The nanobody covered an exposed β-strand of TsaB, the loop leading into it, and the faces of neighbouring helices. TsaB, here from Gammaproteobacteria, helps make the tRNA modification threonylcarbamoyladenosine.

Target sequence: MSEPKLLAIDSATEYCSVAYSDGEQLVFRGQEAPRQHADLLLPFVQQVLAEAGSSLAELDAIIVGRGPGSFTGVRIAAGIAQGLAFSQRIPLVGVSSLQAMAQQAWRLGQVSQVLAAIDARMGEVYAGTYQVENGLMVAQHAEVVCAPNTIVTALDMAGNMAGNTAANVAAKKEQRSEWYGVGTGFVTYAAELAEALANVGATVVATHAEATVHFPHAIDMLALGRDAFLRGQAVPASEFELHYVRNEVTWQKLPGRG

Starting nanobody: EVQLLESGGGEVQPGGSLRLSCAASGFTFRKYVMSWYRQAPGKQREWVSTILPGGITYYAESVKGRFTISRDNAKNTLYLQMSSLRAEDTAVYYCATSEGSRIKFSDESFYDYWGQGTLVTVKP

Co-folded model of the target and the binder:
Amino acid sequence: MSEPKLLAIDSATEYCSVAYSDGEQLVFRGQEAPRQHADLLLPFVQQVLAEAGSSLAELDAIIVGRGPGSFTGVRIAAGIAQGLAFSQRIPLVGVSSLQAMAQQAWRLGQVSQVLAAIDARMGEVYAGTYQVENGLMVAQHAEVVCAPNTIVTALDMAGNMAGNTAANVAAKKEQRSEWYGVGTGFVTYAAELAEALANVGATVVATHAEATVHFPHAIDMLALGRDAFLRGQAVPASEFELHYVRNEVTWQKLPGRG
Amino acid sequence: EVQLLESGGGEVQPGGSLRLSCAASGFTFRKYVMSWYRQAPGKQREWVSTILPGGITYYAESVKGRFTISRDNAKNTLYLQMSSLRAEDTAVYYCATSEGSRIKFSDESFYDYWGQGTLVTVKP
């Protein structure tokens, strides 16, 4: 059995990245590039495939950052992935931006318990909690959108709905509950998030010289998406759906149509 | 100065097991691709296994299912658990590392640093 040939792409945040692996090599590109997602992502794909000596026709799947994140950025990545996949009938695997940031924290610093938060604008964050199992971050519940000062309630309600109260931030009576914070939510709302956790006897560390994580990376999406692909979770491009954590959309809040 | 030091080699009967270690220093271990290579007497050095910074593992076909690569980033140590050993596994085993944004696992020219090797002998 040969290793699958996989391409991961992401532009859901300010960081645009592409990664390729086929069991014989790893090739990647990444750049922080606000408002340049459309200009960078497809060239990165072309460069990565060329350096690997590979082609679209040879891919077994495309792994796509499916958000949450920038509305425009998520749609650009999805549109490019669907366009590439359509011509060659390549299946897609979606990977959460929050989960990928948690995976990056595991890769860079081997932190095992992560609270991921992305600045969702409008005084809110997209958030989730993750625990590493066998080298891969596992979501403890569905992603939430909430104000920073209500994050513990929101996360623990999601945990209760998922039947996973053992992972709740507030439900634990442990002497010490330490979380590693990842994502732009911990830049914009650092004080509010820290206070909310402290009110339930928890602490968060979001700044680390070697393992501070603000944005997802396609390398980590590749790791998560490879596992999902091997478990049979790839879908045809026509069945691929973006995940919208926030149900409100107004045209006045969106960056220009991309 | 980057240093890689392999250990754990020795003699073993066919079907036996050994665990190799590679102690690393002088670089940020967790950020590097780590690989094992081996060189049997009179043969070219060949790729055995690779572990990426993100934890994905790859194996040469000749060892798949018998060898397990792992890393402990807290101890800056790379491991190779070898089982079901065969005579053809007799070789000097080397660890190697690369920082680059592109690497072909079985191409020695992509690796920046190499250890001195540890000898594994599987008796006939």

All structures and binding changes were computed predictions, not laboratory measurements. Numbering runs sequentially along each chain rather than by an antibody scheme.

At the start, the binder's CDR3 lay along the target strand, with Ser101, Ile103 and Phe105 making backbone hydrogen bonds to target Phe28, Leu26 and Glu24, respectively. CDR2 reached both the strand and the helices, while CDR1 met target Leu108. Each design was made from the template, meaning the best sequence up to that point, and compared with it.

## Design 1: I103R/K104Y

I103R/K104Y greatly reduced predicted binding. In the template's CDR3, Ile103 had rested against target Leu26 and Lys104 against target Gln25, but the variant could not be placed reliably. A charged arginine probably suited the leucine poorly, although the tyrosine may also have contributed. Neither mutation was kept.

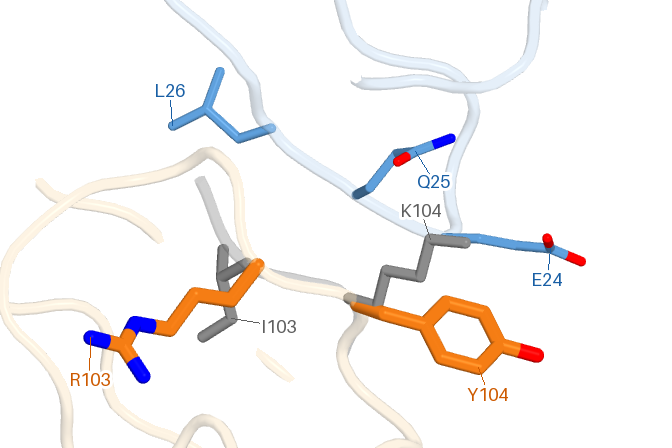
I103R/K104Y laid onto the template's pose near target Glu24, Gln25 and Leu26, with old side chains gray, new ones orange and target residues blue. Only one of the repeated predictions is pictured each time, with dashes for its possible hydrogen bonds; some don't hold up in repeat predictions, and the text doesn't count them.

## Design 2: T28V/G54L

With T28V/G54L, predicted binding was reduced, and the template stayed. Thr28 in CDR1 had only grazed target Glu210, as Gly54 in CDR2 had target Gln103 and Arg107. Leucine may have been too bulky beside the helices, but the new pose was uncertain and the two effects could not be separated.

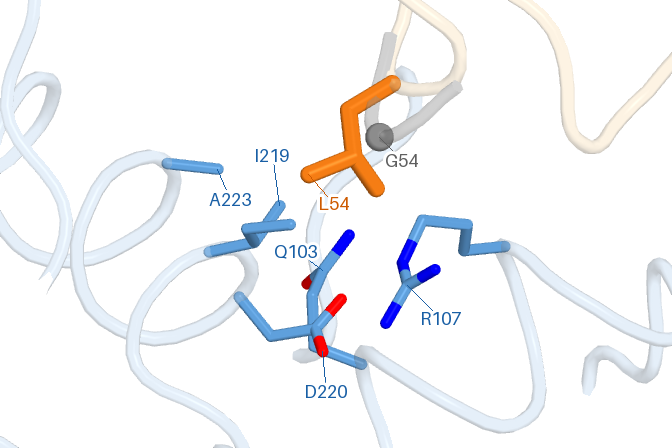
G54L with target Gln103, Arg107, Ile219, Asp220 and Ala223.

## Design 3: Y58K

The single mutation Y58K reduced predicted binding and was dropped. Tyr58 in CDR2 had lain against target Glu3 and Gly23 and hydrogen-bonded to target Ser21. The variant gave no dependable pose. A positive charge near the glutamate was apparently no substitute for a flat ring carrying a hydroxyl.

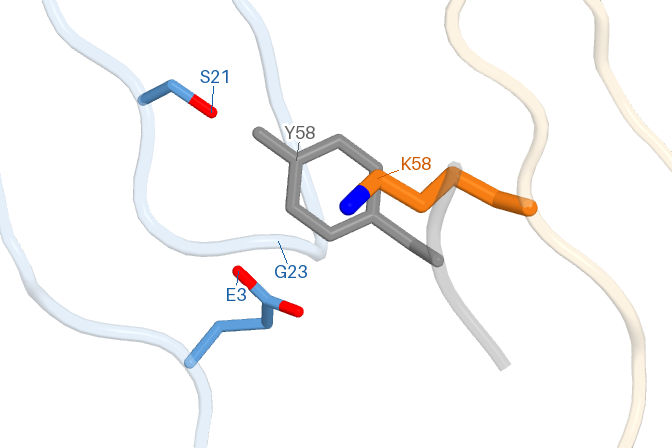
Y58K beside target Glu3, Ser21 and Gly23.

## Design 4: P53E/R102M

Predicted binding was reduced by P53E/R102M, so the pair was set aside. Pro53 in CDR2 had contacted target Arg107. Arg102 in CDR3 had leaned on target Val27 and Glu51, hydrogen-bonding to the latter's backbone. Losing the rigid proline may have loosened CDR2, but with two mutations and an unresolved pose, the cause remained open.

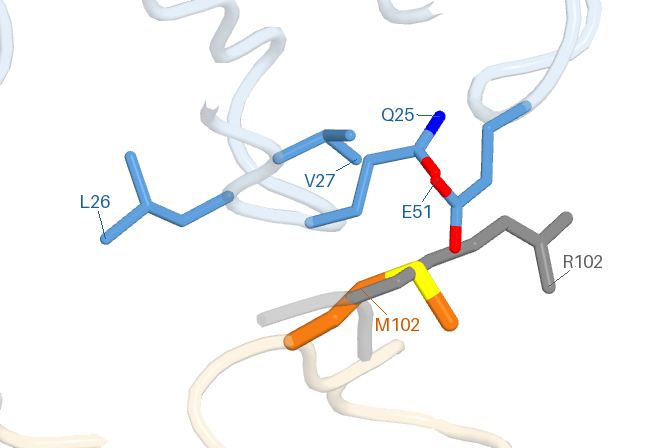
R102M with target Gln25, Leu26, Val27 and Glu51.

## Design 5: G54A/I103K

G54A/I103K brought a large reduction in predicted binding and was not retained. Alanine added just a methyl group where binder Gly54 had skimmed a target helix, whereas lysine put a charge where binder Ile103 had met target Leu26. No reliable pose emerged. The parallel with design 1 suggested that charge at position 103 was unfavorable, though neither design isolated it.

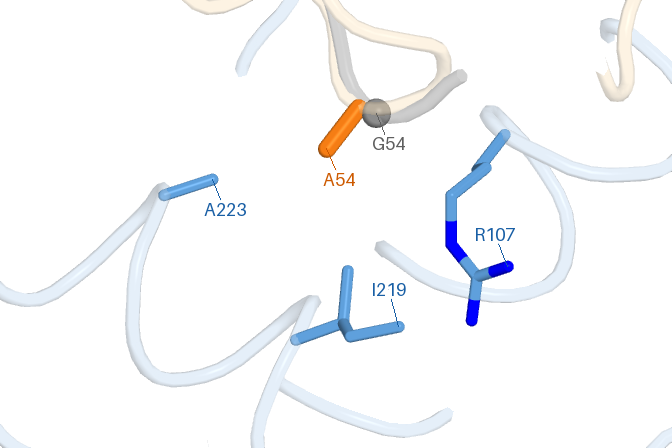
G54A near target Arg107, Ile219 and Ala223.

## Design 6: R102K/F105H

For R102K/F105H, predicted binding was sharply reduced, and the template stood. Phe105 in CDR3 had spread across target Gly23 to Leu26, where the loop enters the strand. The smaller, more polar histidine may have covered this patch less well. However, the variant's placement was uncertain, and lysine could also have disturbed the contacts with target Val27 and Glu51.

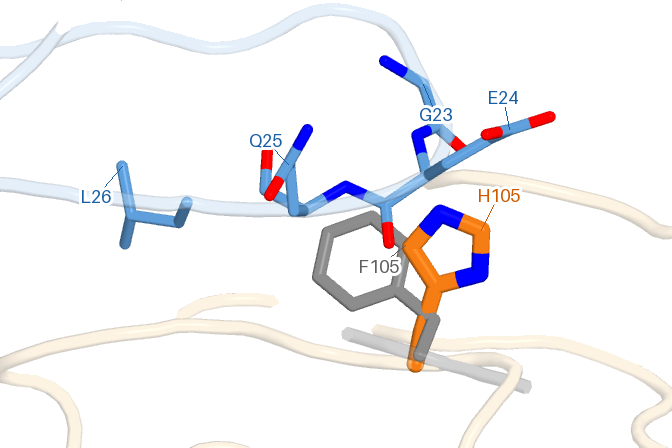
F105H laid onto the template's pose, with target Gly23, Glu24, Gln25 and Leu26.

## Design 7: R102V

R102V improved predicted binding and became the template. Binder Val102 kept the contacts with target Val27 and Glu51 while giving up arginine's hydrogen bond to the Glu51 backbone. Neither that bond nor the positive charge therefore seemed necessary. Valine is β-branched and favors an extended backbone, which may have steadied CDR3 along the target strand.

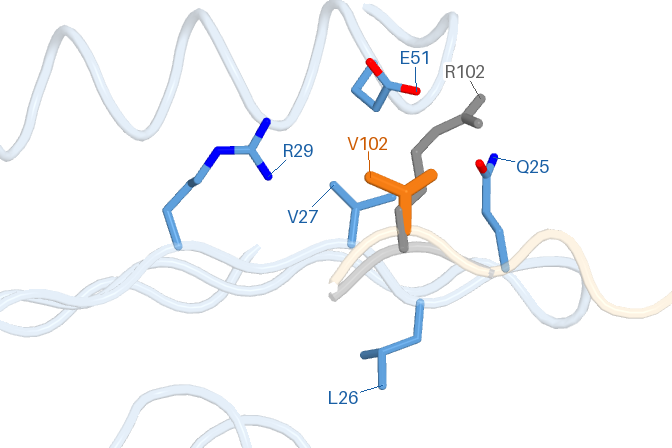
R102V among target Gln25, Leu26, Val27, Arg29 and Glu51.

## Design 8: I56Q

On the new template, I56Q reduced predicted binding and was discarded. Ile56 in CDR2 had nestled against target Leu222, Ala223 and Arg226, whereas glutamine only brushed Ala223. A hydrogen bond from binder framework Asn73 to the backbone of target Arg107 was also lost. This helical patch appeared to prefer a nonpolar side chain to an amide.

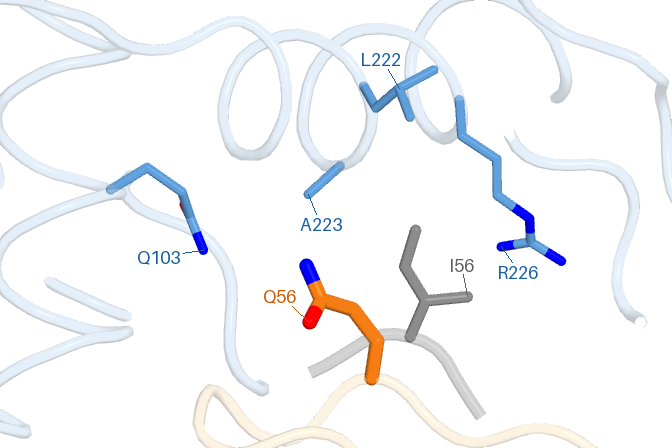
I56Q with target Gln103, Leu222, Ala223 and Arg226.

## Design 9: R30Y/S101T

Predicted binding was greatly improved with R30Y/S101T, and both were carried forward. In CDR1, Tyr30 still lay against target Leu108, without arginine's hydrogen bond to that residue's backbone or its salt bridge to target Glu210. In CDR3, Thr101 preserved serine's packing and backbone pairing with target Phe28 and its hydrogen bond to target Arg29. Binder Asn73 gained packing against target Arg107.

The aromatic ring may have suited the leucine, and β-branched threonine may have favored the strand shape. The contacts did not explain so large a gain, and neither mutation could be credited alone.

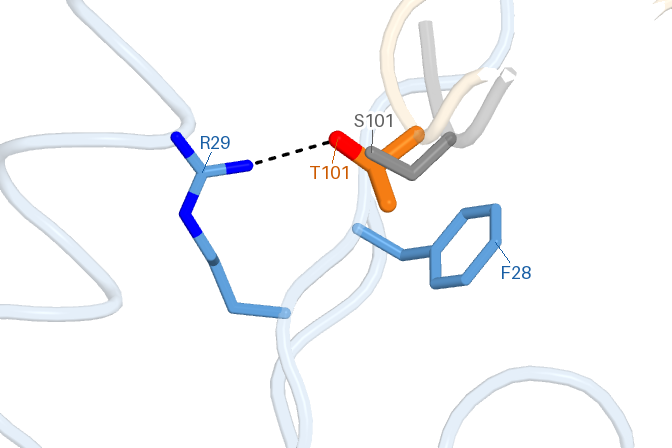
S101T beside target Phe28 and Arg29.

## Design 10: G100E

G100E left predicted binding reduced and was not adopted. Glycine and glutamate at this CDR3 position both made only marginal contact with target Phe28. Elsewhere, binder Tyr30 gained a backbone hydrogen bond to target Arg107, and binder Val33 and Pro53 settled against target Leu26 and Ile219, respectively. These gains did not account for the result; perhaps the loop relied on glycine's backbone freedom.

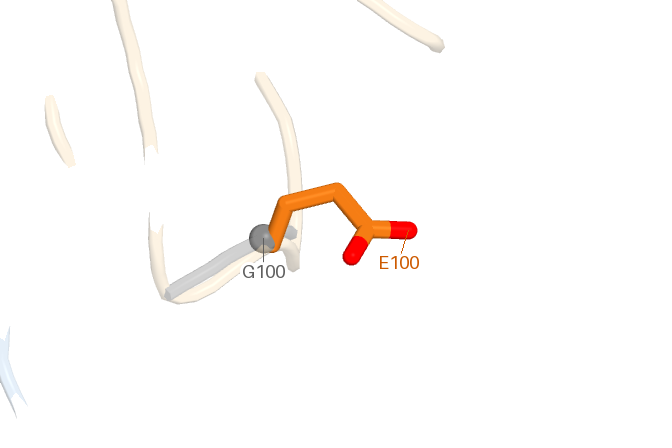
G100E, with no target residue close enough to be drawn.

## Design 11: I103T

I103T alone strongly reduced predicted binding, so isoleucine stayed. The backbone of binder Ile103 had paired with target Leu26, but the threonine variant had no well-defined placement. Because threonine is also β-branched, branching alone seemed insufficient here. Its polar hydroxyl or its smaller size could have been responsible.

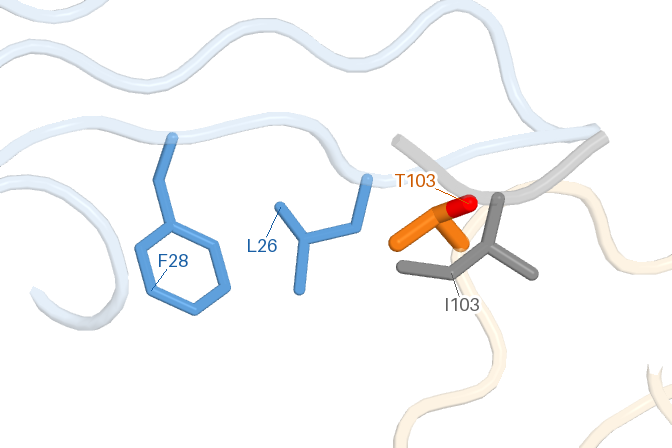
I103T next to target Leu26 and Phe28.

## Design 12: L52T

After L52T, predicted binding was reduced, and leucine was retained. Both side chains at this CDR2 position contacted target Leu26, so no lost contact explained the change. The shorter, more polar threonine plausibly covered that nonpolar side chain less well.

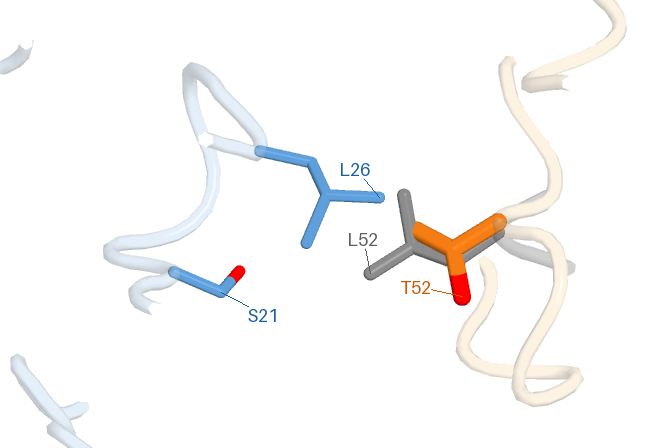
L52T with target Ser21 and Leu26.

## Design 13: K31D/I103V

K31D/I103V improved predicted binding, and both mutations entered the template. Lys31 in CDR1 had made no lasting contact, whereas Asp31 formed a salt bridge with target Arg107. Binder Val103 maintained the backbone hydrogen bond to target Leu26, and framework Ala74 gained contact with target Gln110.

The charge reversal offered a plausible explanation, though it was not tested alone. Valine is about the size of threonine, so its acceptance here suggested that polarity had been the problem in design 11.

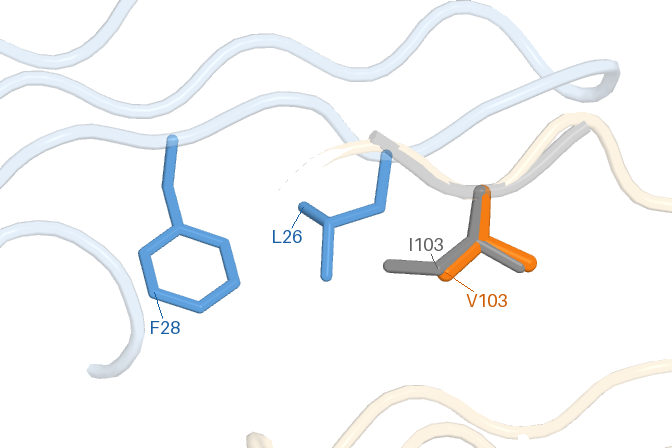
I103V next to target Leu26 and Phe28.

## Design 14: P53S/K104R

Predicted binding was greatly reduced with P53S/K104R, and neither was kept. Binder Pro53 had lightly touched target Leu26, Arg107 and Ile219, while binder Lys104 had lain along target Gln25. The variant's pose was unreliable. As in design 4, removing proline may have altered the shape of CDR2, but an effect of the arginine could not be excluded.

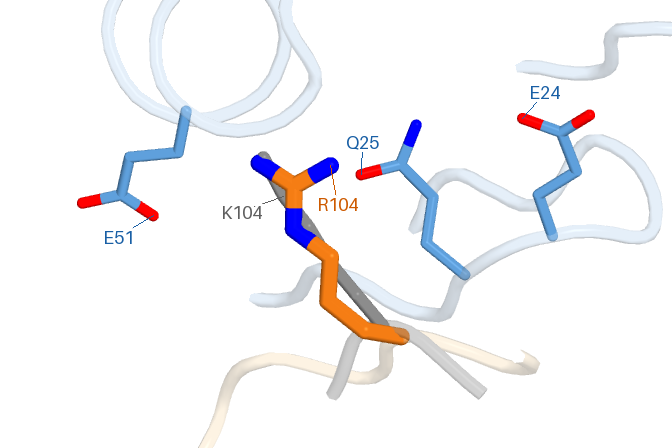
K104R laid onto the template's pose, with target Glu24, Gln25 and Glu51.

## Design 15: V33D

V33D severely reduced predicted binding, leaving the template as it was. Val33 in CDR1 had been just within reach of target Leu26, and the aspartate variant could not be positioned with confidence. A carboxylate beside this nonpolar patch was probably costly to remove from water, even at a position making so little contact.

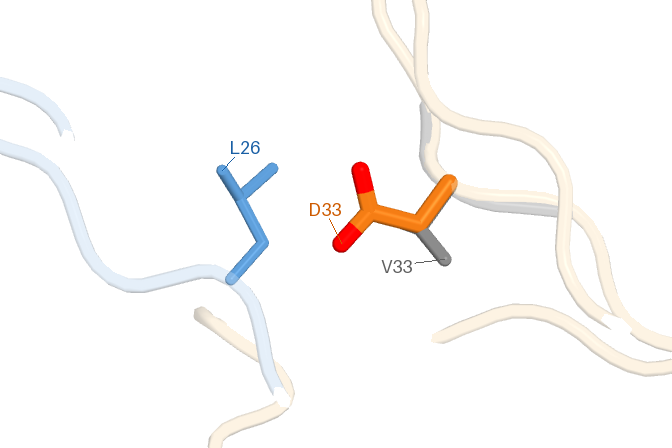
V33D laid onto the template's pose near target Leu26.

## What the predictions favored

Design 13 was the best overall. It carried R30Y/K31D/S101T/R102V/I103V, with a confidently modelled interface and predicted binding greatly improved over the start.

Final nanobody: EVQLLESGGGEVQPGGSLRLSCAASGFTFYDYVMSWYRQAPGKQREWVSTILPGGITYYAESVKGRFTISRDNAKNTLYLQMSSLRAEDTAVYYCATSEGTVVKFSDESFYDYWGQGTLVTVKP

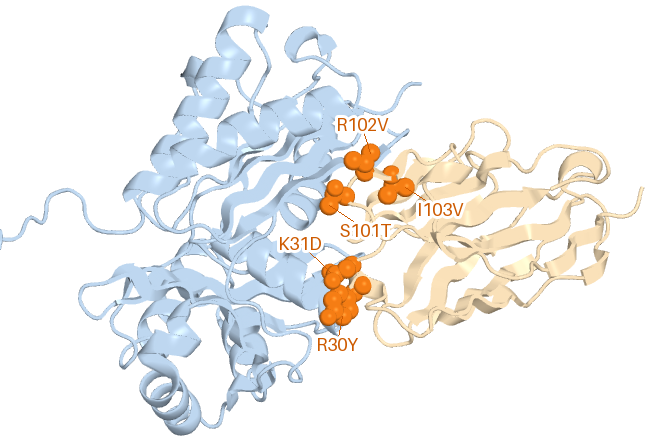
The final complex, with the target pale blue, the binder pale orange and side chains that differ from the start as orange spheres.

The predictions favored a CDR3 paired backbone to backbone with target Glu24, Leu26 and Phe28. The preferred binder residues were threonine at 101, compact valine at 102, nonpolar valine or isoleucine at 103, and phenylalanine at 105. Binder Val33 and Leu52 kept the surroundings of target Leu26 hydrophobic, while Tyr58 supplied a ring and a hydrogen bond at target Ser21.

On the helices, the predictions favored nonpolar Ile56 against target Leu222, Ala223 and Arg226. The best binder also offered aromatic Tyr30 to target Arg107 and Leu108, and acidic Asp31 to target Arg107, although each arrived with a second mutation.

The clearest changes to avoid were polar or charged replacements at binder positions 33, 52, 56 and 103, lysine at 58, and glutamate at 100. Replacing binder Pro53, Gly54, Lys104 or Phe105 also looked unfavorable, though only on the evidence of paired mutations.